Antibody Fv variants against an HTH cro/C1-type domain-containing protein

The site on this HTH cro/C1-type domain-containing protein places exposed methionine and leucine side chains beside a stretch rich in lysine and aspartate. A binder must therefore cover a nonpolar patch while leaving the neighboring charges paired or solvated. All structures and outcomes described here came from a prediction model, and real binding may differ.

Target sequence: MISYKKLWHVLLDKDLKKKDLIMLAGVSSYTISKLNRGDNVTTDVLQRICKGLDCDLSDIMELVPDEDESTARD

Starting Fv: VH: EVQLVQSGAEVKKPGESLKISCKGSGYIFTDGIIGWVRQMPGKGLEWMGMINPKGGIVYYSEKFKVQVTISADKSISTAYLQWSSLKASDTAMYYCARTRVKGPGILFYWGQGTLVTVSS VL: DIVMTQTPLSLSVTPGQPASISCRSSQSLLDDEGDNDLHWYLQKPGQSPQLLIYEASNRFSGVPDRFSGSGSGTDFTLKISRVEAEDVGVYYCMQTIQQPFTFGQGTKVEIK

In silico complex, binder last:
Amino acid sequence: MISYKKLWHVLLDKDLKKKDLIMLAGVSSYTISKLNRGDNVTTDVLQRICKGLDCDLSDIMELVPDEDESTARD
Amino acid sequence: EVQLVQSGAEVKKPGESLKISCKGSGYIFTDGIIGWVRQMPGKGLEWMGMINPKGGIVYYSEKFKVQVTISADKSISTAYLQWSSLKASDTAMYYCARTRVKGPGILFYWGQGTLVTVSS
Amino acid sequence: DIVMTQTPLSLSVTPGQPASISCRSSQSLLDDEGDNDLHWYLQKPGQSPQLLIYEASNRFSGVPDRFSGSGSGTDFTLKISRVEAEDVGVYYCMQTIQQPFTFGQGTKVEIK
Repeated sequence: MISYKKLWHVLLDKDLKKKDLIMLAGVSSYTISKLNRGDNVTTDVLQRICKGLDCDLSDIMELVPDEDESTARD
Repeated sequence: EVQLVQSGAEVKKPGESLKISCKGSGYIFTDGIIGWVRQMPGKGLEWMGMINPKGGIVYYSEKFKVQVTISADKSISTAYLQWSSLKASDTAMYYCARTRVKGPGILFYWGQGTLVTVSS
Repeated sequence: DIVMTQTPLSLSVTPGQPASISCRSSQSLLDDEGDNDLHWYLQKPGQSPQLLIYEASNRFSGVPDRFSGSGSGTDFTLKISRVEAEDVGVYYCMQTIQQPFTFGQGTKVEIK
């Protein structure tokens, strides 16, 4: 699964609020709510966020293990 | 010194087009967001929308979305407010104001205003 | 849209006396970061508006300390501890928690 926790860390380091992404990246309040919940967003949204924050995709997202360990096959 | 200098007063007729300007100086223009505020004669302040000149991202209040166009030319540090067809009800004072990326909408610095008068 | 209601709409103050202006919002202005997205402006006669207080309680640079802001959620207050002649004008509250940003209708402060 993909985690956006690194994005919040980048914002904190830059002393920015989550809502500041609206004008930094051209995203809606709804998109910010999706990111806050960990829901999927489009790659276009991710590209705009990276451009607005002057960073790379690897700075705002990472692949993490799925929450359900039962996906491992016996 | 941060300054926002707006274009001069306009007297227009209904149906005419108009583009008014707001030139920023004393800061890096692409580091600030420019908002627009309307004040109808004898009335309060109304938020119209804003533009981030870095990337050209614009946000409109729904009331104004089809009435005006907000744009910027970062090569001359200037934001614009534009009507394709003025109405008498567009008669108002129009202010530009600078807000920050951090905390957008807080209007730290204001232009002097541009009075637009639309009458037959 | 979030409705911002100011009271009173007009205020006549004896010089040197305190003044208080209320701003009430139709929805909470407390954001996810714990800040109140409520700001106060003064428009002096014939001038552009100027920022006084941002995020409910922070005085902007150059604003005298006789101005203070308080409140949270839906109820906010601007106080002037000792009104001076230069404080005459119309005071506006403004919310920026959601688009469209909205202003209160204004409070005209006069010296009597």

Residues were numbered sequentially along each chain, with VH and VL marking the binder. In the starting complex, VH Ile33, Met50 and Ile57 gathered around target Met23, while CDR-H3 reached target Asp15, Asp20 and Leu24. In CDR-L1, VL Asp31, Glu33, Asp35 and Asp37 faced target Lys17 and Lys19. Each design was compared with the parent sequence, meaning the best one up to that point.

1. VL Asp37Asn left predicted affinity about the same. The CDR-L1 aspartate had formed a salt bridge with target Lys19, whereas the asparagine made no lasting contact. The bridge appeared dispensable, perhaps because VL Asp31 also paired with that lysine. The parent sequence was retained.

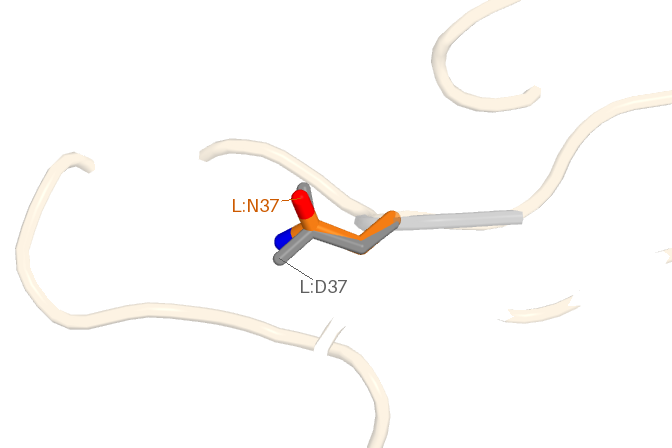
VL Asp37Asn with the old binder overlaid on the new pose, the old side chain gray and the new one orange; target residues, blue in other close-ups, are too distant to appear. Each close-up shows one of several predicted models, with close polar atoms joined by dashes; the text follows the consensus of the predictions, so the two can differ.

2. VH Asn52Trp with VL Asp31Lys was predicted to impair binding. The CDR-H2 asparagine had hydrogen-bonded to the backbone of target Met23, and the aspartate had paired with target Lys17 and Lys19. The new complex could not be modelled reliably. Crowding by the indole and repulsion between lysines were both plausible causes, and neither mutation was kept.

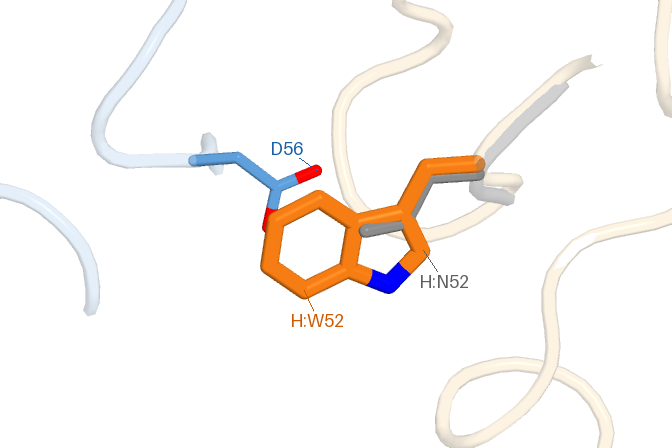
VH Asn52Trp with target Asp56, the old binder overlaid on the new pose.

3. Predicted affinity was lower for VH Ile33Glu with VL Glu33Val. The CDR-H1 isoleucine had rested against target Met23, and the CDR-L1 glutamate against target Lys17. The new contacts were uncertain, but a charge beside methionine or a nonpolar group among lysines could each have been unfavorable. The pair was discarded.

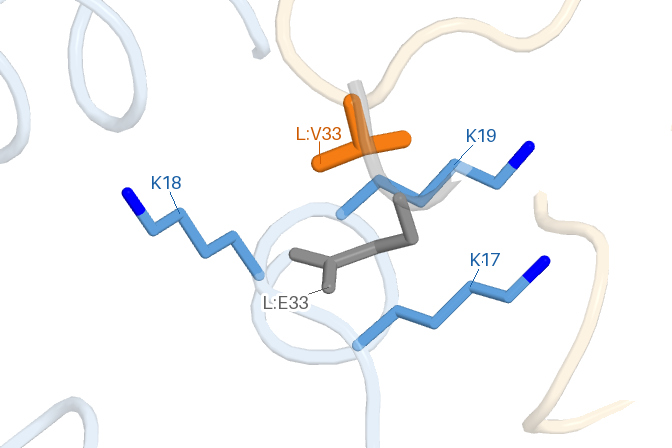
VL Glu33Val with target Lys17, Lys18 and Lys19.

4. VH Pro104Ala and VH Gly105Gln, both in CDR-H3, were together predicted to improve binding. The proline had lain against target Asp20. Alanine kept that contact, added a backbone hydrogen bond to Asp20 and reached target Leu24, while glutamine met target Lys19 and Met23 where glycine had no consistent partner. Elsewhere, VH Trp47 gained contact with target Met23, and VL Glu33 touched target Lys18 and hydrogen-bonded to its backbone. Replacing proline frees a backbone NH, which may explain the bond to Asp20, although the two contributions could not be separated. Both mutations entered the parent sequence.

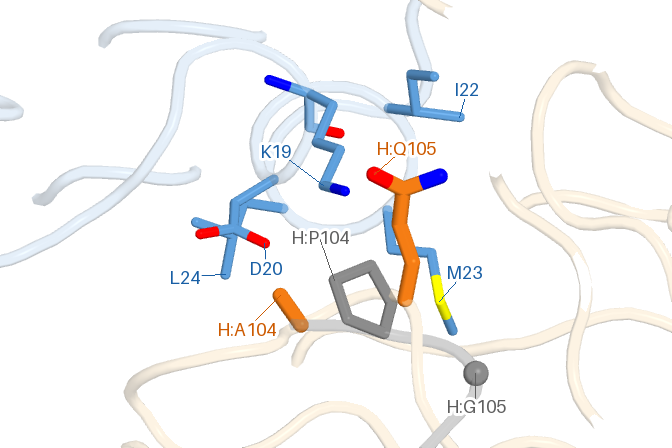
VH Pro104Ala and Gly105Gln with target Lys19, Asp20, Met23 and Leu24.

5. Combining VH Gln105Leu with VL Asp35Glu was predicted to destabilize the complex. In the parent sequence, the glutamine contacted target Lys19 and Met23, and the aspartate formed salt bridges with target Lys17 and Lys19. No dependable arrangement emerged for the variant. Leucine may have suited the lysine poorly, or the longer acid may have misplaced its charge. Neither was carried forward.

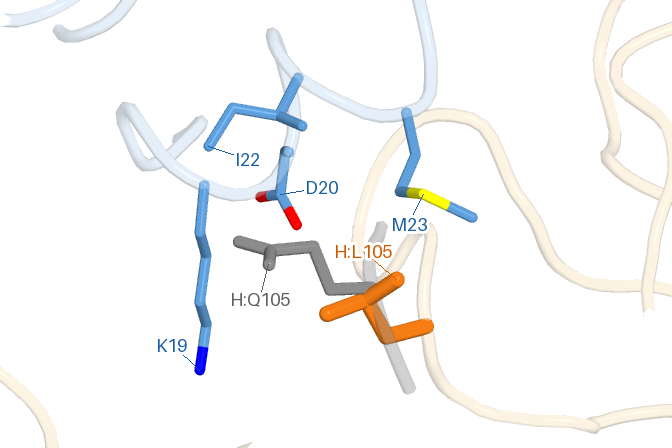
VH Gln105Leu with target Lys19, Asp20, Ile22 and Met23.

6. VH Lys54Ser with VL Thr96Met gave a much lower predicted affinity. The CDR-H2 lysine had lain against target Asp54, and the CDR-L3 threonine had only grazed target Ile22. Loss of a positive charge near the aspartate or added bulk in CDR-L3 might have been responsible, but the resulting structure was too uncertain to tell. The parent sequence stood.

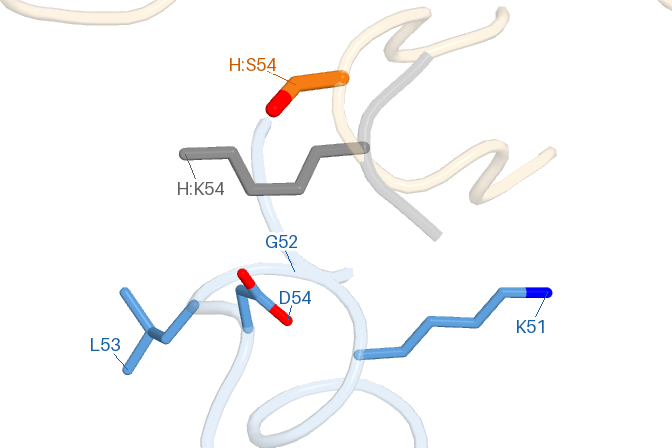
VH Lys54Ser with target Lys51, Gly52, Leu53 and Asp54.

7. VH Val101Ile was predicted to have little effect on binding. Valine at this CDR-H3 position sat against target Leu16, which isoleucine only brushed. The extra carbon apparently added no useful nonpolar contact, and valine was retained.

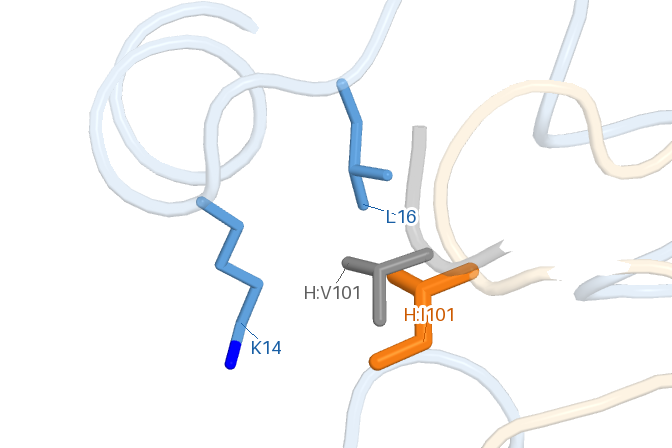
VH Val101Ile with target Lys14 and Leu16.

8. With VL Glu33Asp and VL Asp37Asn, predicted affinity was essentially unchanged. The shorter acid at position 33 still touched target Lys17 but lost both the contact and the backbone hydrogen bond with target Lys18. VL Asn37 replaced the salt bridge to target Lys19 with a hydrogen bond, which may have been an adequate substitute. The pair was not adopted.

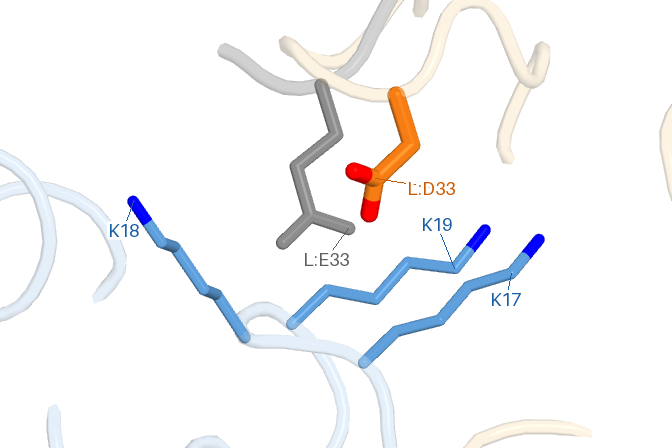
VL Glu33Asp with target Lys17, Lys18 and Lys19.

9. VL Glu33Gln with VL Asp37Asn was predicted to improve binding greatly. Glutamine touched target Lys17 without the glutamate's contacts to Lys18, and asparagine again hydrogen-bonded to target Lys19. In CDR-H2, VH Tyr59 gained contact with target Met23 and a hydrogen bond to its backbone, and VH Ile57 reached target Gly26. VH Trp47 and Met50 lost their contacts with Met23. This design differed from design 8 only at VL position 33, so glutamine made the difference in the Asn37 background. Its local contacts did not explain the large gain, though a neutral amide may have let the Fv settle differently. Both mutations joined the parent sequence.

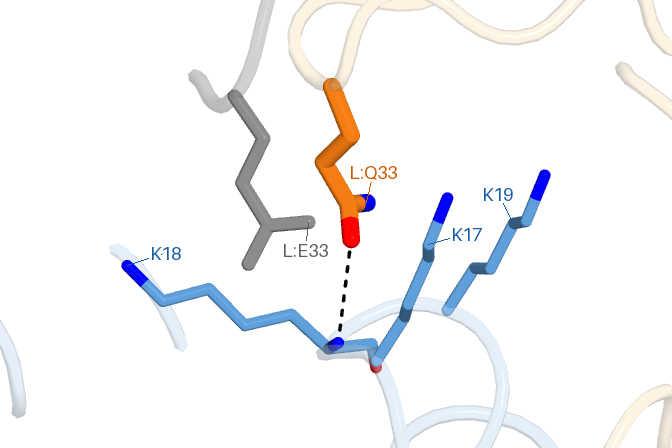
VL Glu33Gln with target Lys17, Lys18 and Lys19.

10. VH Ala104Lys was predicted to destabilize the complex severely. Alanine had fitted against target Asp20, Met23 and Leu24, with its backbone hydrogen-bonded to Asp20. The lysine variant could not be placed with confidence. A long, charged side chain probably did not fit this partly nonpolar space, despite the nearby aspartate. Alanine stayed.

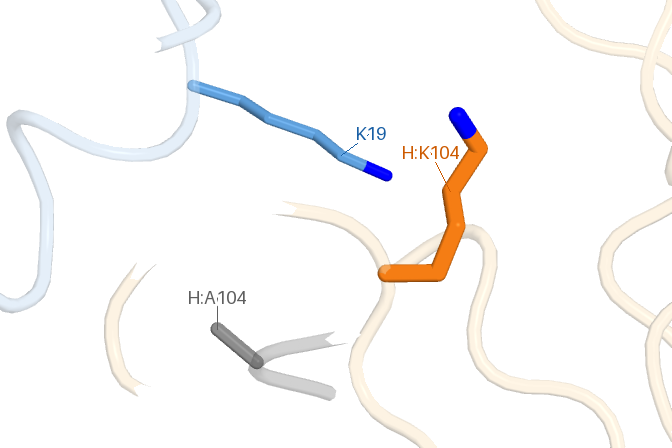
VH Ala104Lys with target Lys19, the old binder overlaid on the new pose.

11. Predicted affinity fell with VL Gln33Trp. The indole lay against target Lys19 and Ile32, whereas glutamine had contacted Lys17. VH Met50 and Gln105 gained contact with target Met23 as VH Ala104 lost it, and VL Glu55 formed a salt bridge with target Lys17. The bulky ring may have shifted the interface unfavorably despite these additions. Glutamine was retained.

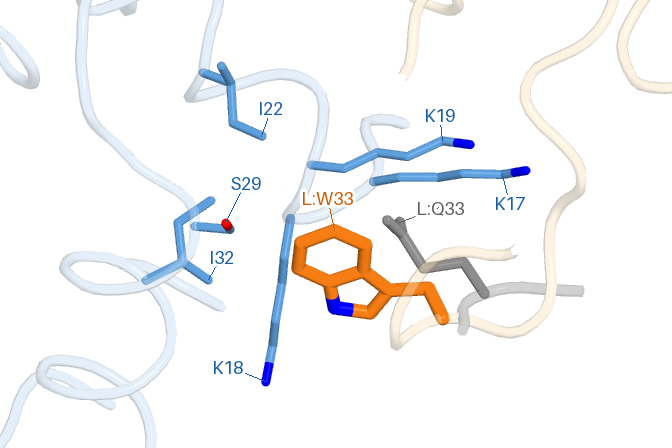
VL Gln33Trp with target residues including Lys17, Lys19 and Ile32.

12. VH Ile33Leu was predicted to stabilize the complex. Isoleucine had touched target Met23 and Leu24; leucine touched only Met23, which VH Gln105 now also contacted. Moving the side-chain branch away from the backbone may have improved the fit around the methionine, although the contacts alone did not establish this. The mutation was carried into the parent sequence.

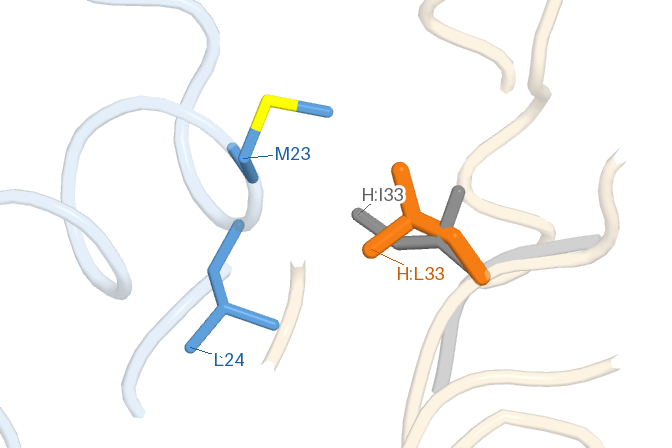
VH Ile33Leu with target Met23 and Leu24.

13. VH Gly55Leu made no clear difference to predicted binding. The CDR-H2 glycine had scarcely reached target Lys51, whereas leucine lay against both Ala25 and Lys51, and VH Asn52 gained a hydrogen bond to the backbone of target Met23. However, VH Lys54 lost contact with target Lys51, and VH Ile57 with target Ala25 and Gly26. Gains and losses seemed to cancel, and glycine was kept.

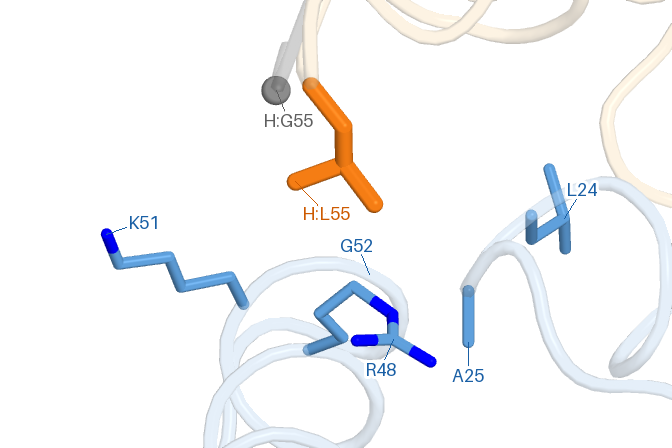
VH Gly55Leu with target Leu24, Ala25, Arg48, Lys51 and Gly52.

14. VH Tyr59Phe with VH Gly103Arg was predicted to impair binding sharply. Phenylalanine preserved the ring contacts with target Met23 and Gly26 but lost tyrosine's hydrogen bonds to the backbone of target Ile22, Met23 and Gly26. In CDR-H3, arginine kept glycine's backbone hydrogen bond to target Asp20, but VH Ala104 no longer nestled against that residue, and VL Gln33 lost contact with target Lys17. The missing hydroxyl was a plausible cause, though arginine's bulk and charge could also have contributed. Both mutations were dropped.

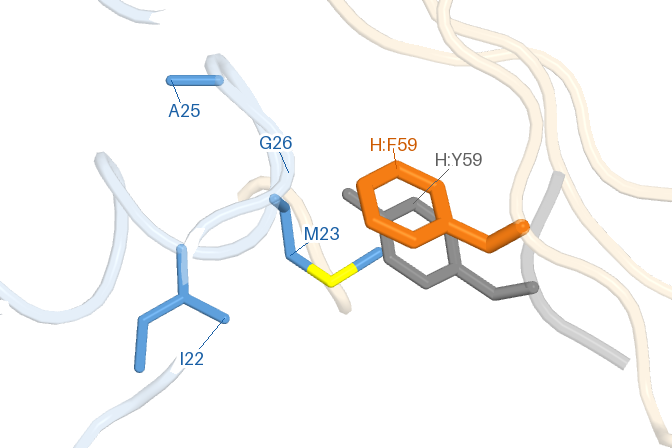
VH Tyr59Phe with target Ile22, Met23, Ala25 and Gly26.

15. For VH Ala104Lys with VL Asn37Trp, predicted affinity was far lower. The mutations replaced the alanine beside target Asp20, Met23 and Leu24 and the amide bonded to target Lys19, and no reliable new contacts could be assigned. The lysine alone had caused a large predicted loss in design 10, so the effect of tryptophan remained unresolved. The parent sequence was unchanged.

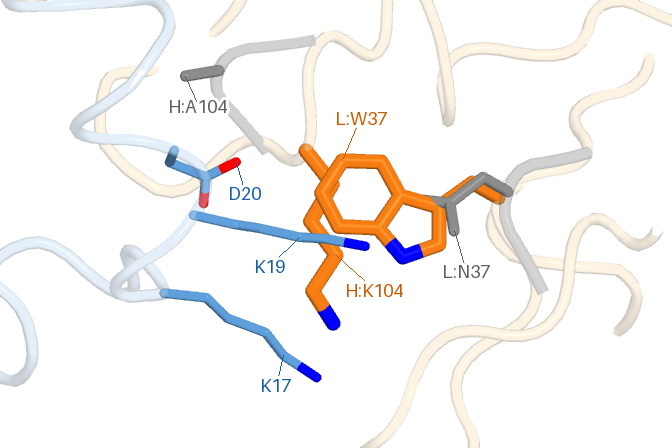
VH Ala104Lys and VL Asn37Trp with target Lys17, Lys19 and Asp20, the old binder overlaid on the new pose.

Design 12 was the best overall, carrying VH Ile33Leu, Pro104Ala and Gly105Gln with VL Glu33Gln and Asp37Asn. Its predicted affinity was far higher than that of the starting Fv, and its interface was modelled with moderate confidence.

Final Fv: VH: EVQLVQSGAEVKKPGESLKISCKGSGYIFTDGLIGWVRQMPGKGLEWMGMINPKGGIVYYSEKFKVQVTISADKSISTAYLQWSSLKASDTAMYYCARTRVKGAQILFYWGQGTLVTVSS VL: DIVMTQTPLSLSVTPGQPASISCRSSQSLLDDQGDNNLHWYLQKPGQSPQLLIYEASNRFSGVPDRFSGSGSGTDFTLKISRVEAEDVGVYYCMQTIQQPFTFGQGTKVEIK

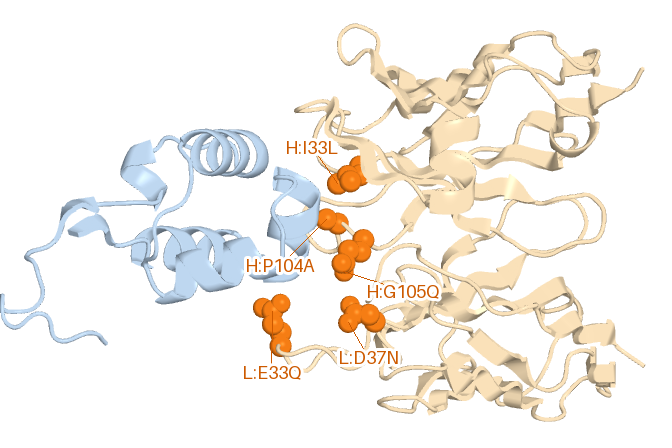
The whole final complex, with the target pale blue, the binder pale orange and side chains that differ from the start shown as orange spheres.

Around target Met23 and Leu24, the predictions favored closely fitting, uncharged side chains: leucine at VH 33, and a small alanine at VH 104 paired with glutamine at VH 105. The preferred model also used the backbone of VH Gly103 and Ala104 to hydrogen-bond to target Asp20, the hydroxyl of VH Tyr59 to engage the target backbone, and VH Lys102 to pair with target Asp15.

Opposite target Lys17 to Lys19, the predictions favored a mixture of acids and neutral amides. VL Asp31, Asp35 and Glu55 supplied salt bridges, glutamine was preferred at VL 33, and asparagine was tolerated at VL 37. The clearest substitutions to avoid were lysine at VH 104 and tryptophan at VL 33, since the other unfavorable mutations were tested only in pairs. Larger nonpolar side chains at VH 55 and VH 101 brought no predicted benefit.